A leucine near the end of a helix on the target, an antibiotic biosynthesis monooxygenase from Roseobacteraceae, offers a hydrophobic foothold to a 75-residue helical minibinder. All structures here are computed, and every verdict on binding is a prediction drawn from a modeled interface.

Target sequence: MHAVTVTFRARPNDATRFLAAIQRNAALSLLREPGCKRFDVCVAPDDPATVFLYELYVDEDAFELHKTTAHFKAFDAETRDWVTEKTVSRFTLTPQAEDVA

Starting binder: QQQSLQEVLEEVLREFLEEYAAAEDEEAEAVVEELSERLAEAIENMSLEELQKFQYVLRAFKDARDEAERRRAQQ

In silico complex, binder last:
């Protein structure tokens, strides 16, 4: 599987609505995209404006398709002016014990 | 009285799992599509707190859908 990590930093005054927008995008991605297998949202314990995402896709093409969806484009447009930093990294997920169940 | 959103979504997920387990191949796809639309509409109206509480429901839905796909691929 293809893993993607994203670290966002938002403006402090926008942190709450940014987190809501992220959670909505995560929920719709899991619901509407068969190729999106996991989408975890994490918040830094001492900074509510710093958000870490762990996303899991069946392959790289599924991640590229995710970026073309209506819910992703809406999220990107809504949050563009709230975000001060964005870092995206890509990984190959190694076999996991939970995959054997 | 007003049911909590959690109670509503847990009831919907339970109905899905029951219908999906009983469904034939064609009916199973229709069950998934109907639930997906109901959940999408709910998600559009959720607060941040509600969205955070229902992540496990969405994961349970994905797990059930993935299991069904695995079973069909073995036919």
């Amino acid at each position: 599987m293809h893993a993607v990590t994203v670290t966002f930093r938002a403006r402090p005054n926008d942190a709450t609505r940014f987190l809501a927008a992220i959670q909505r995008n995560a929920a719709l991605s899991l619901l509407r995209e068969p190729g999106c297998k996991r989408f975890d949202v994490c918040v830094a314990p001492d900074d509510p404006a710093t958000v870490f995402l762990y996303e899991l896709y069946v392959d790289e093409d599924a991640f590229e398709l995710h970026k073309t969806t209506a819910h992703f484009k809406a999220f990107d447009a809504e949050t563009r002016d709230w975000v001060t930093e964005k870092t995206v990294s890509r990984f190959t997920l190694t076999p996991q014990a939970e995959d054997v169940a | 009285q007003q049911q909590s959103l959690q109670e509503v979504l847990e009831e919907v997920l339970r109905e899905f799992l029951e219908e999906y387990a009983a469904a034939e191949d064609e009916e199973a796809e229709a069950v998934v599509e109907e639930l997906s639309e109901r959940l999408a509409e709910a998600i559009e109206n959720m607060s941040l707190e509600e969205l955070q509480k229902f992540q496990y429901v969405l994961r349970a839905f994905k797990d059930a859908r993935d299991e069904a796909e695995r079973r069909r691929a073995q036919q």

That leucine is the target's L31, initially met by binder S36, L39, F61 and R65. Further along the same target helix, binder I43, L48, L51 and L58 cover a stretch from L19 to L28. Each mutation is made in the binder and judged against the working design, the best so far.

## Design 1

Q: What follows from E44R, a charge reversal in binder helix 2?

A: It is predicted to be tolerated, and the working design stays. E44 only grazes target R24, L28 and R32, while arginine grazes just R24. Such loose contact probably explains why charge matters little here.

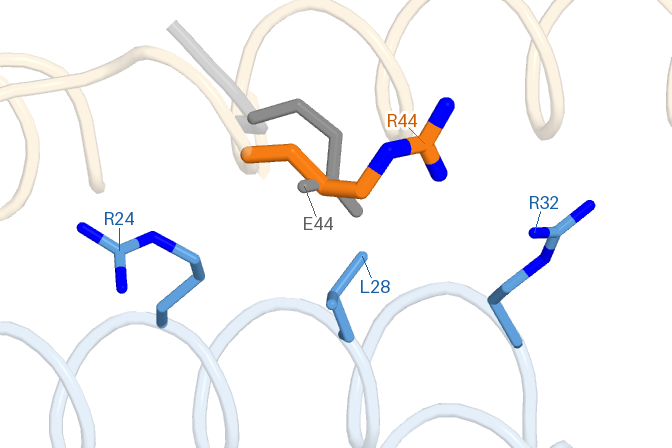
E44R near target R24, L28 and R32, with the old side chain gray, the new one orange and target residues blue. Each close-up shows one of several predicted models, with close polar atoms joined by dashes; the text follows the consensus of the predictions, so the two can differ.

## Design 2

Q: How does L58M, in helix 3, fare?

A: The predicted effect is neutral, so leucine remains. Methionine exchanges contact with target A27 for L30 and L31. Binder R59 gains a salt bridge to target D40, but binder M46 loses its backbone hydrogen bond to target R24. The gains and losses may cancel.

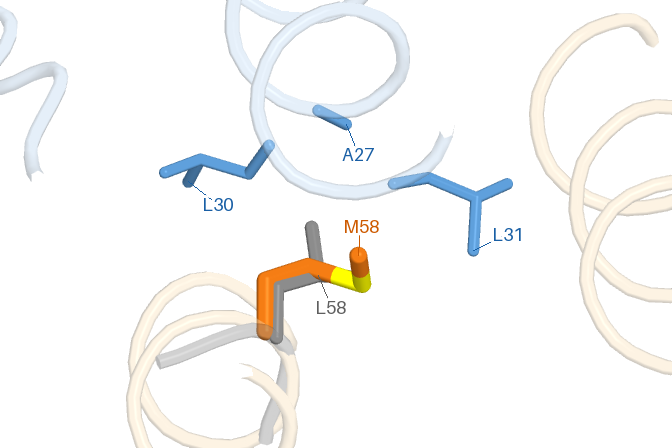
L58M beside target A27, L30 and L31.

## Design 3

Q: What does L48I do in the loop between helices 2 and 3?

A: This swap is predicted to be tolerated and is not kept. Both isomers rest against target L19 and A20, so moving the side chain's branch point seems to matter little.

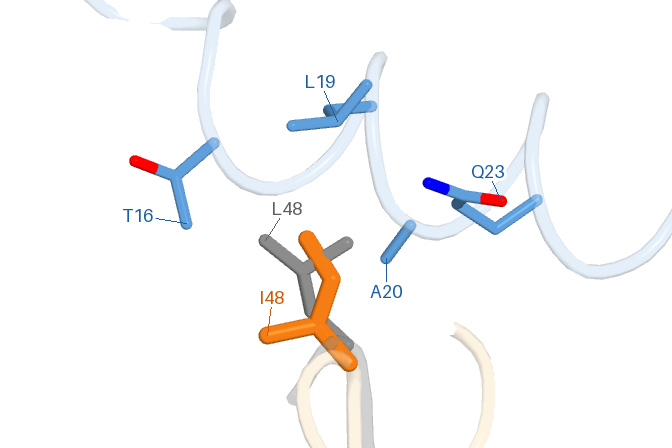
L48I with target T16, L19, A20 and Q23.

## Design 4

Q: What is the effect of L39N in helix 2?

A: It is predicted to be damaging and is dropped. Binder L39 lies against target L31, whereas the asparagine variant cannot be placed reliably on the target. A polar amide is probably a poor partner for that leucine, and it also favors helices less.

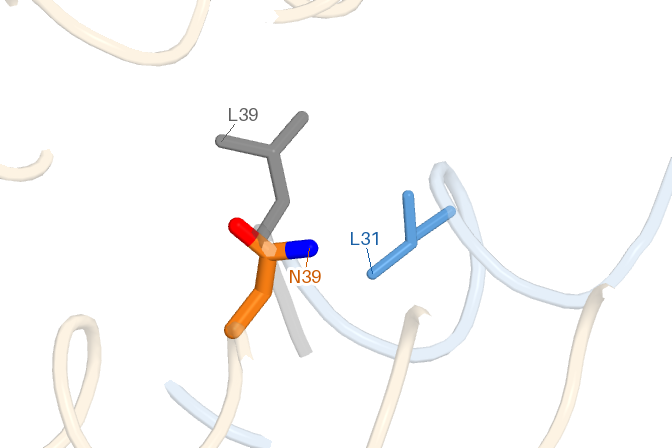
L39N next to target L31.

## Design 5

Q: What happens when K62G removes a side chain from helix 3?

A: Predicted binding is about the same, and lysine stays. K62 merely brushes target L30, and glycine makes no lasting contact, suggesting that this side chain contributes little.

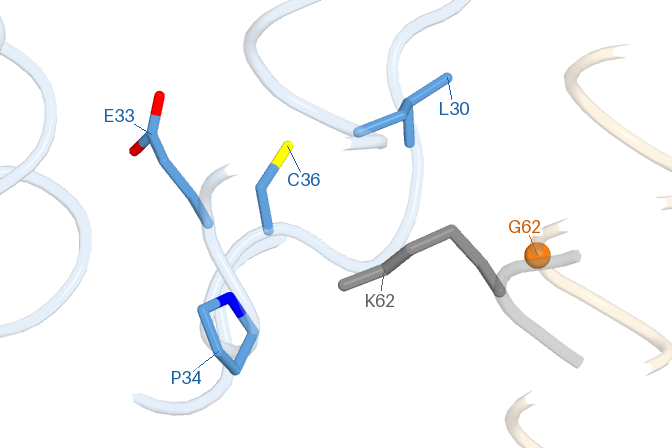
K62G near target L30, E33, P34 and C36.

## Design 6

Q: How does S36Y+L39I+L51Q+R59Q compare?

A: Together they are predicted to be damaging, and none is kept. Beforehand, binder S36 and L39 touch target L31, binder L51 lies on target Q23 and R24, and binder R59 has no steady partner. The variant's placement is uncertain. Disturbing both ends of the contact patch could be responsible, but no single mutation can be blamed.

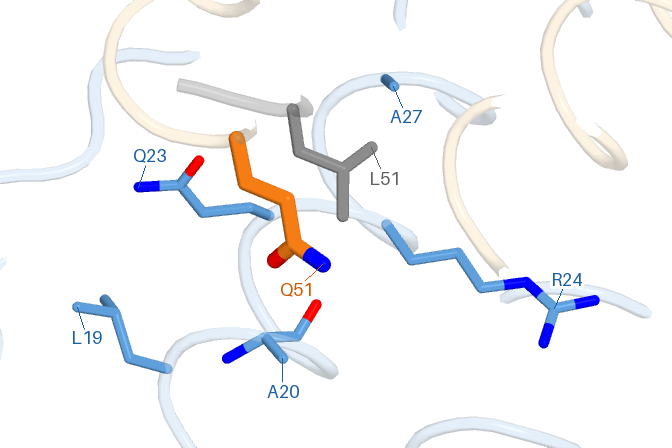
L51Q among target L19, A20, Q23, R24 and A27.

## Design 7

Q: What comes of R59W, which puts an aromatic ring on helix 3?

A: Tryptophan is predicted to be tolerated, leaving the working design unchanged. It leans on target R38, where the arginine had no consistent contact. Aromatic rings often pair well with arginine, but this contact outside the main patch brings no clear benefit.

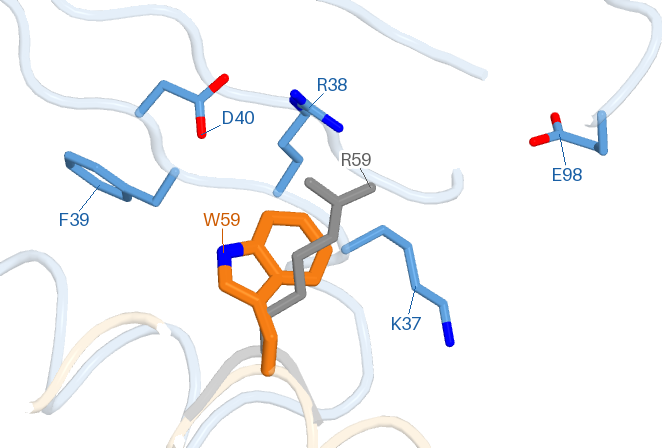
R59W near target K37, R38, F39, D40 and E98.

## Design 8

Q: What does the shorter, branched side chain of L58V do?

A: L58V is predicted to be advantageous and enters the working design. Leucine contacts target A27, while valine fits against A27, L30 and L31 together. Binder S36 also gains a hydrogen bond to the backbone of target L31, and binder E37 a salt bridge to target R32. A compact side chain may let the helices settle closer than leucine or methionine allows.

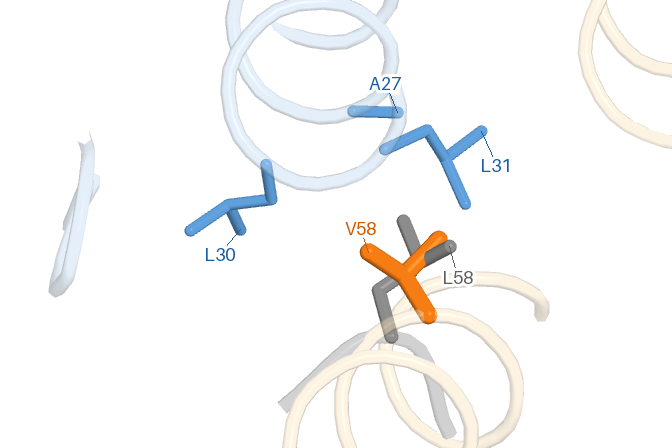
L58V facing target A27, L30 and L31.

## Design 9

Q: With V58 in place, how does S36K in helix 2 fare?

A: The mutation is predicted to be advantageous and is carried forward. Serine's hydrogen bond to the backbone of target L31 gives way to lysine lying against that residue, while binder V58 loses its own L31 contact. Lysine's long hydrocarbon stem can cover a leucine, though these contacts do not clearly explain the gain.

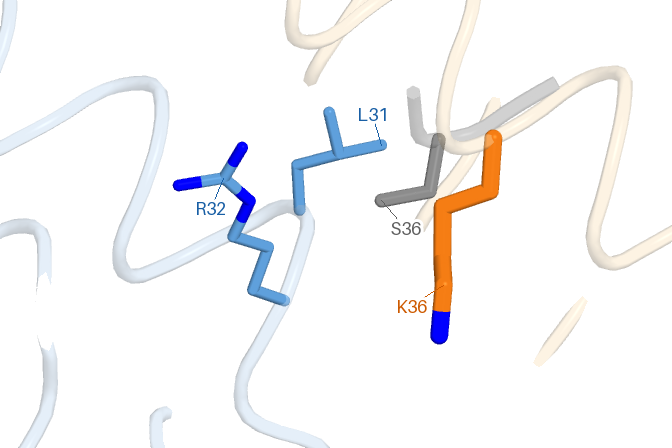
S36K beside target L31 and R32.

## Design 10

Q: What results from M46A+L51A+Q52S+F61Y, spanning the loop and helix 3?

A: The set is predicted to be advantageous, and all four join the working design. Binder A46 keeps the backbone hydrogen bond to target R24, which needs no long side chain. Binder L51 touched target A20, Q23 and R24; alanine touches only A20. Binder S52 skims target Q23, no longer reaching L19, and binder Y61 stays on target L31.

The binder also shifts. Its A40 now meets target L31 and R32, and its L48 reaches target R24. Binder L39 eases off target L31, L48 leaves target L19, and Q55 loses its hydrogen bond to target Q23. Smaller side chains may permit this new seating, but the credit belongs to the group.

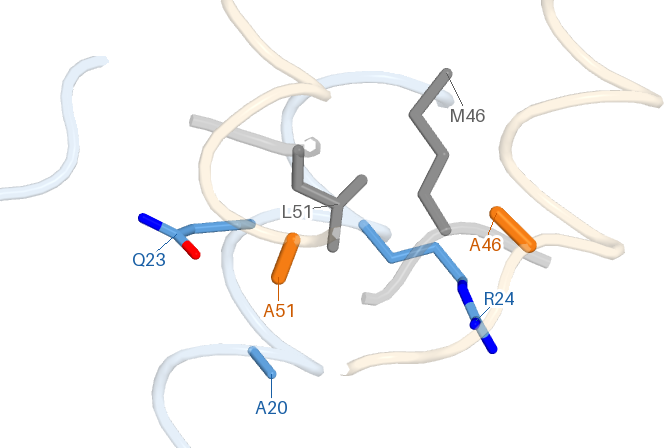
L51A and M46A with target A20, Q23 and R24.

## Design 11

Q: What does A51R do near the start of helix 3?

A: It is predicted to be severely damaging, so alanine stays. Arginine still touches target A20, but binder L48 loses contact with target R24. In the shifted arrangement, a long side chain may prop the loop away from the target.

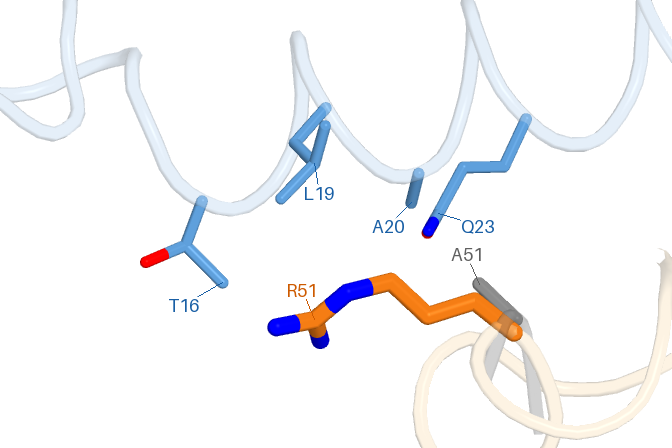
A51R near target T16, L19, A20 and Q23.

## Design 12

Q: How does L48I behave in the current working design?

A: Again it is predicted to be tolerated, and leucine is retained. Binder L48 covers target A20, A21 and R24, while isoleucine covers R17 and A20. Binder Q55 adds a hydrogen bond to the backbone of target F39. This loop position appears to accept either hydrophobic shape.

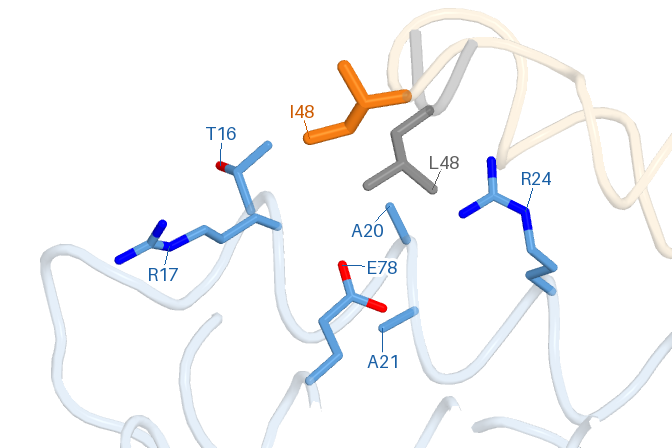
L48I among target T16, R17, A20, A21, R24 and E78.

## Design 13

Q: What is the outcome of I43V+A46F+A51L+K62R?

A: Heavy damage is predicted, and the set is discarded. In the working design, binder I43 sits on target R24, A27 and L28, and both I43 and A46 hydrogen-bond to R24 through their backbones. Binder A51 touches target A20, and binder K62 has no stable contact. The variant finds no dependable position. Trimming I43 while adding bulk nearby may spoil the fit, though the causes cannot be separated.

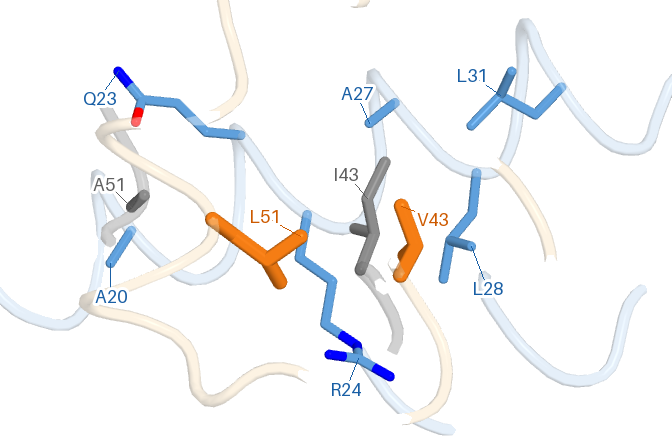
I43V and A51L with target A20, Q23, R24, A27, L28 and L31.

## Design 14

Q: What happens when A40E places an acid in helix 2, near target R32?

A: A40E is predicted to be strongly damaging and is rejected. Glutamate keeps alanine's contacts with target L31 and R32, adds L28 and forms a salt bridge to R32. Binder L39, F54 and K62 also gain contacts. However, binder E37 loses its own bridge to R32, and binder I43 and L48 no longer nestle against target R24. The larger residue seems to tilt the binder, costing packing while merely replacing a salt bridge.

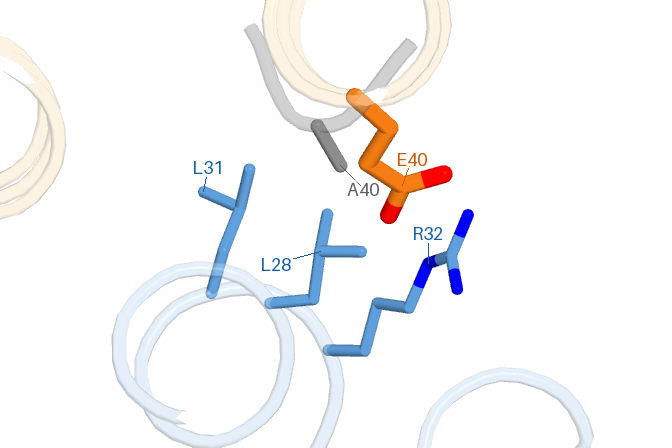
A40E against target L28, L31 and R32.

## Design 15

Q: How does a short polar side chain fare in A51N?

A: The prediction is a large loss, and alanine remains. Asparagine keeps the contact with target A20 and adds a hydrogen bond to target Q23, but binder I43 loses its backbone hydrogen bond to target R24. As with arginine, a residue larger than alanine appears to unsettle the hold on R24.

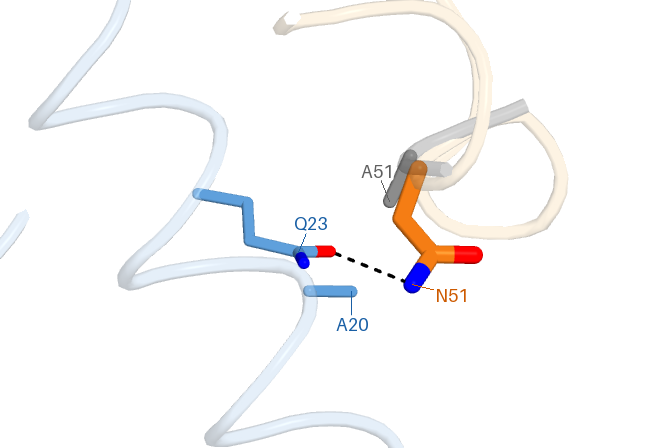
A51N beside target A20 and Q23.

## Design 16

Q: What does L39E+E41L+A51P+Q55R do across helices 2 and 3?

A: This combination is predicted to be very damaging and is not adopted. Binder L39 and E41 only skim target L31 and R32, respectively; binder Q55 lightly touches target Q23, A26, A27 and L30; and binder A51 rests on target A20. No trustworthy arrangement emerges for the variant. Proline could distort helix 3, or glutamate could sit badly near L31, but neither is tested alone.

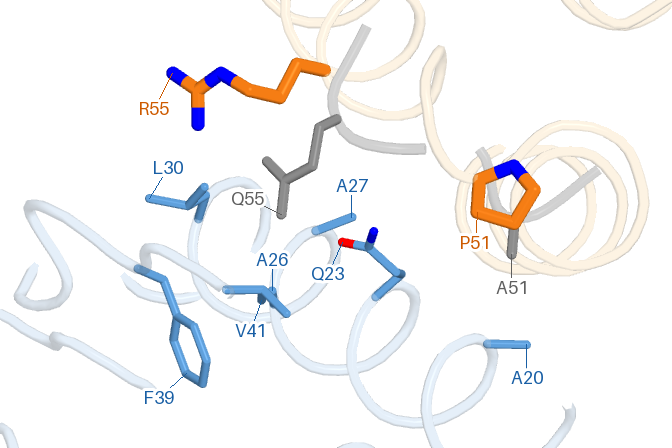
Q55R and A51P with target A20, Q23, A26, A27, L30, F39 and V41.

## Design 17

Q: What is the effect of V58L, which restores the starting residue?

A: Leucine is predicted to be damaging, so valine stays. It keeps valine's contacts with target A27 and L31 but misses L30. Binder L39 regains target L31, while binder Y61 loses it, and binder I43 and L48 lose their packing against target R24. The extra length probably pushes the helices out of their close fit.

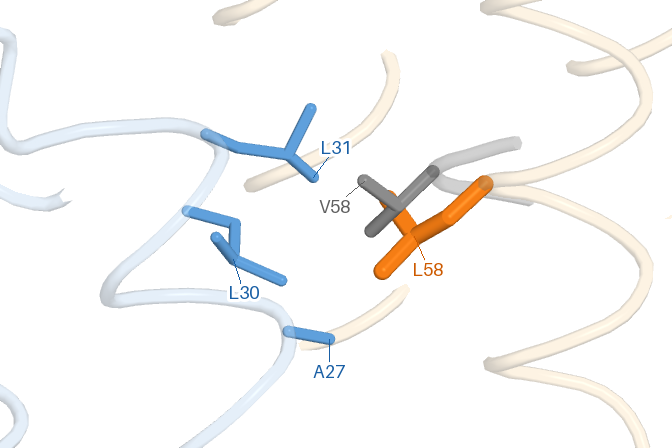
V58L opposite target A27, L30 and L31.

## The best design

Design 10 is the best overall, carrying S36K+M46A+L51A+Q52S+L58V+F61Y. Its modeled interface is confident, and it is predicted to bind far better than the starting binder.

Final sequence: QQQSLQEVLEEVLREFLEEYAAAEDEEAEAVVEELKERLAEAIENASLEEASKFQYVVRAYKDARDEAERRRAQQ

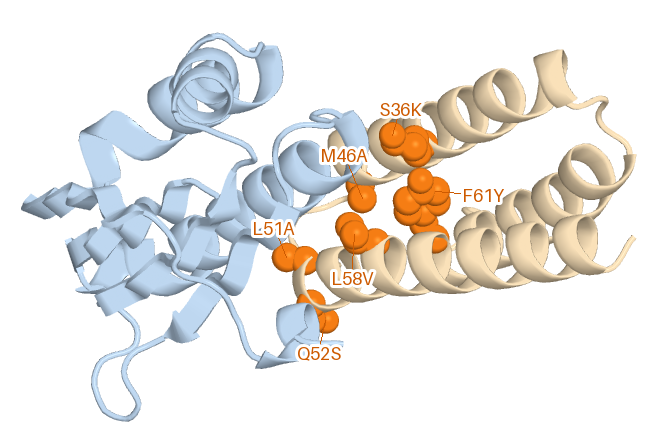
The final complex, with the target pale blue, the binder pale orange and side chains that differ from the start as orange spheres.

## What this target wants

The predictions favor a close hydrophobic fit along the target helix from A20 to R32. Target L31 is covered by binder A40, V58 and Y61. Compact valine is preferred at 58, where it also meets target A27 and L30. Lysine is favored over serine at binder position 36, although it is not a main contact in the final model.

Target R24 is the other anchor, held by backbone hydrogen bonds from binder I43 and A46 and by packing from I43, L48 and F54. Binder position 48 accepts leucine or isoleucine. At the far end of the site, binder E37 and E44 supply acidic partners for target R32.

In the final arrangement, the predictions favor alanine at binder positions 40 and 51. They argue against glutamate at 40, arginine or asparagine at 51 and leucine at 58, as well as asparagine at 39 in the starting arrangement. Above all, they disfavor added bulk that loosens the hold on target R24, even when it brings a new hydrogen bond or salt bridge.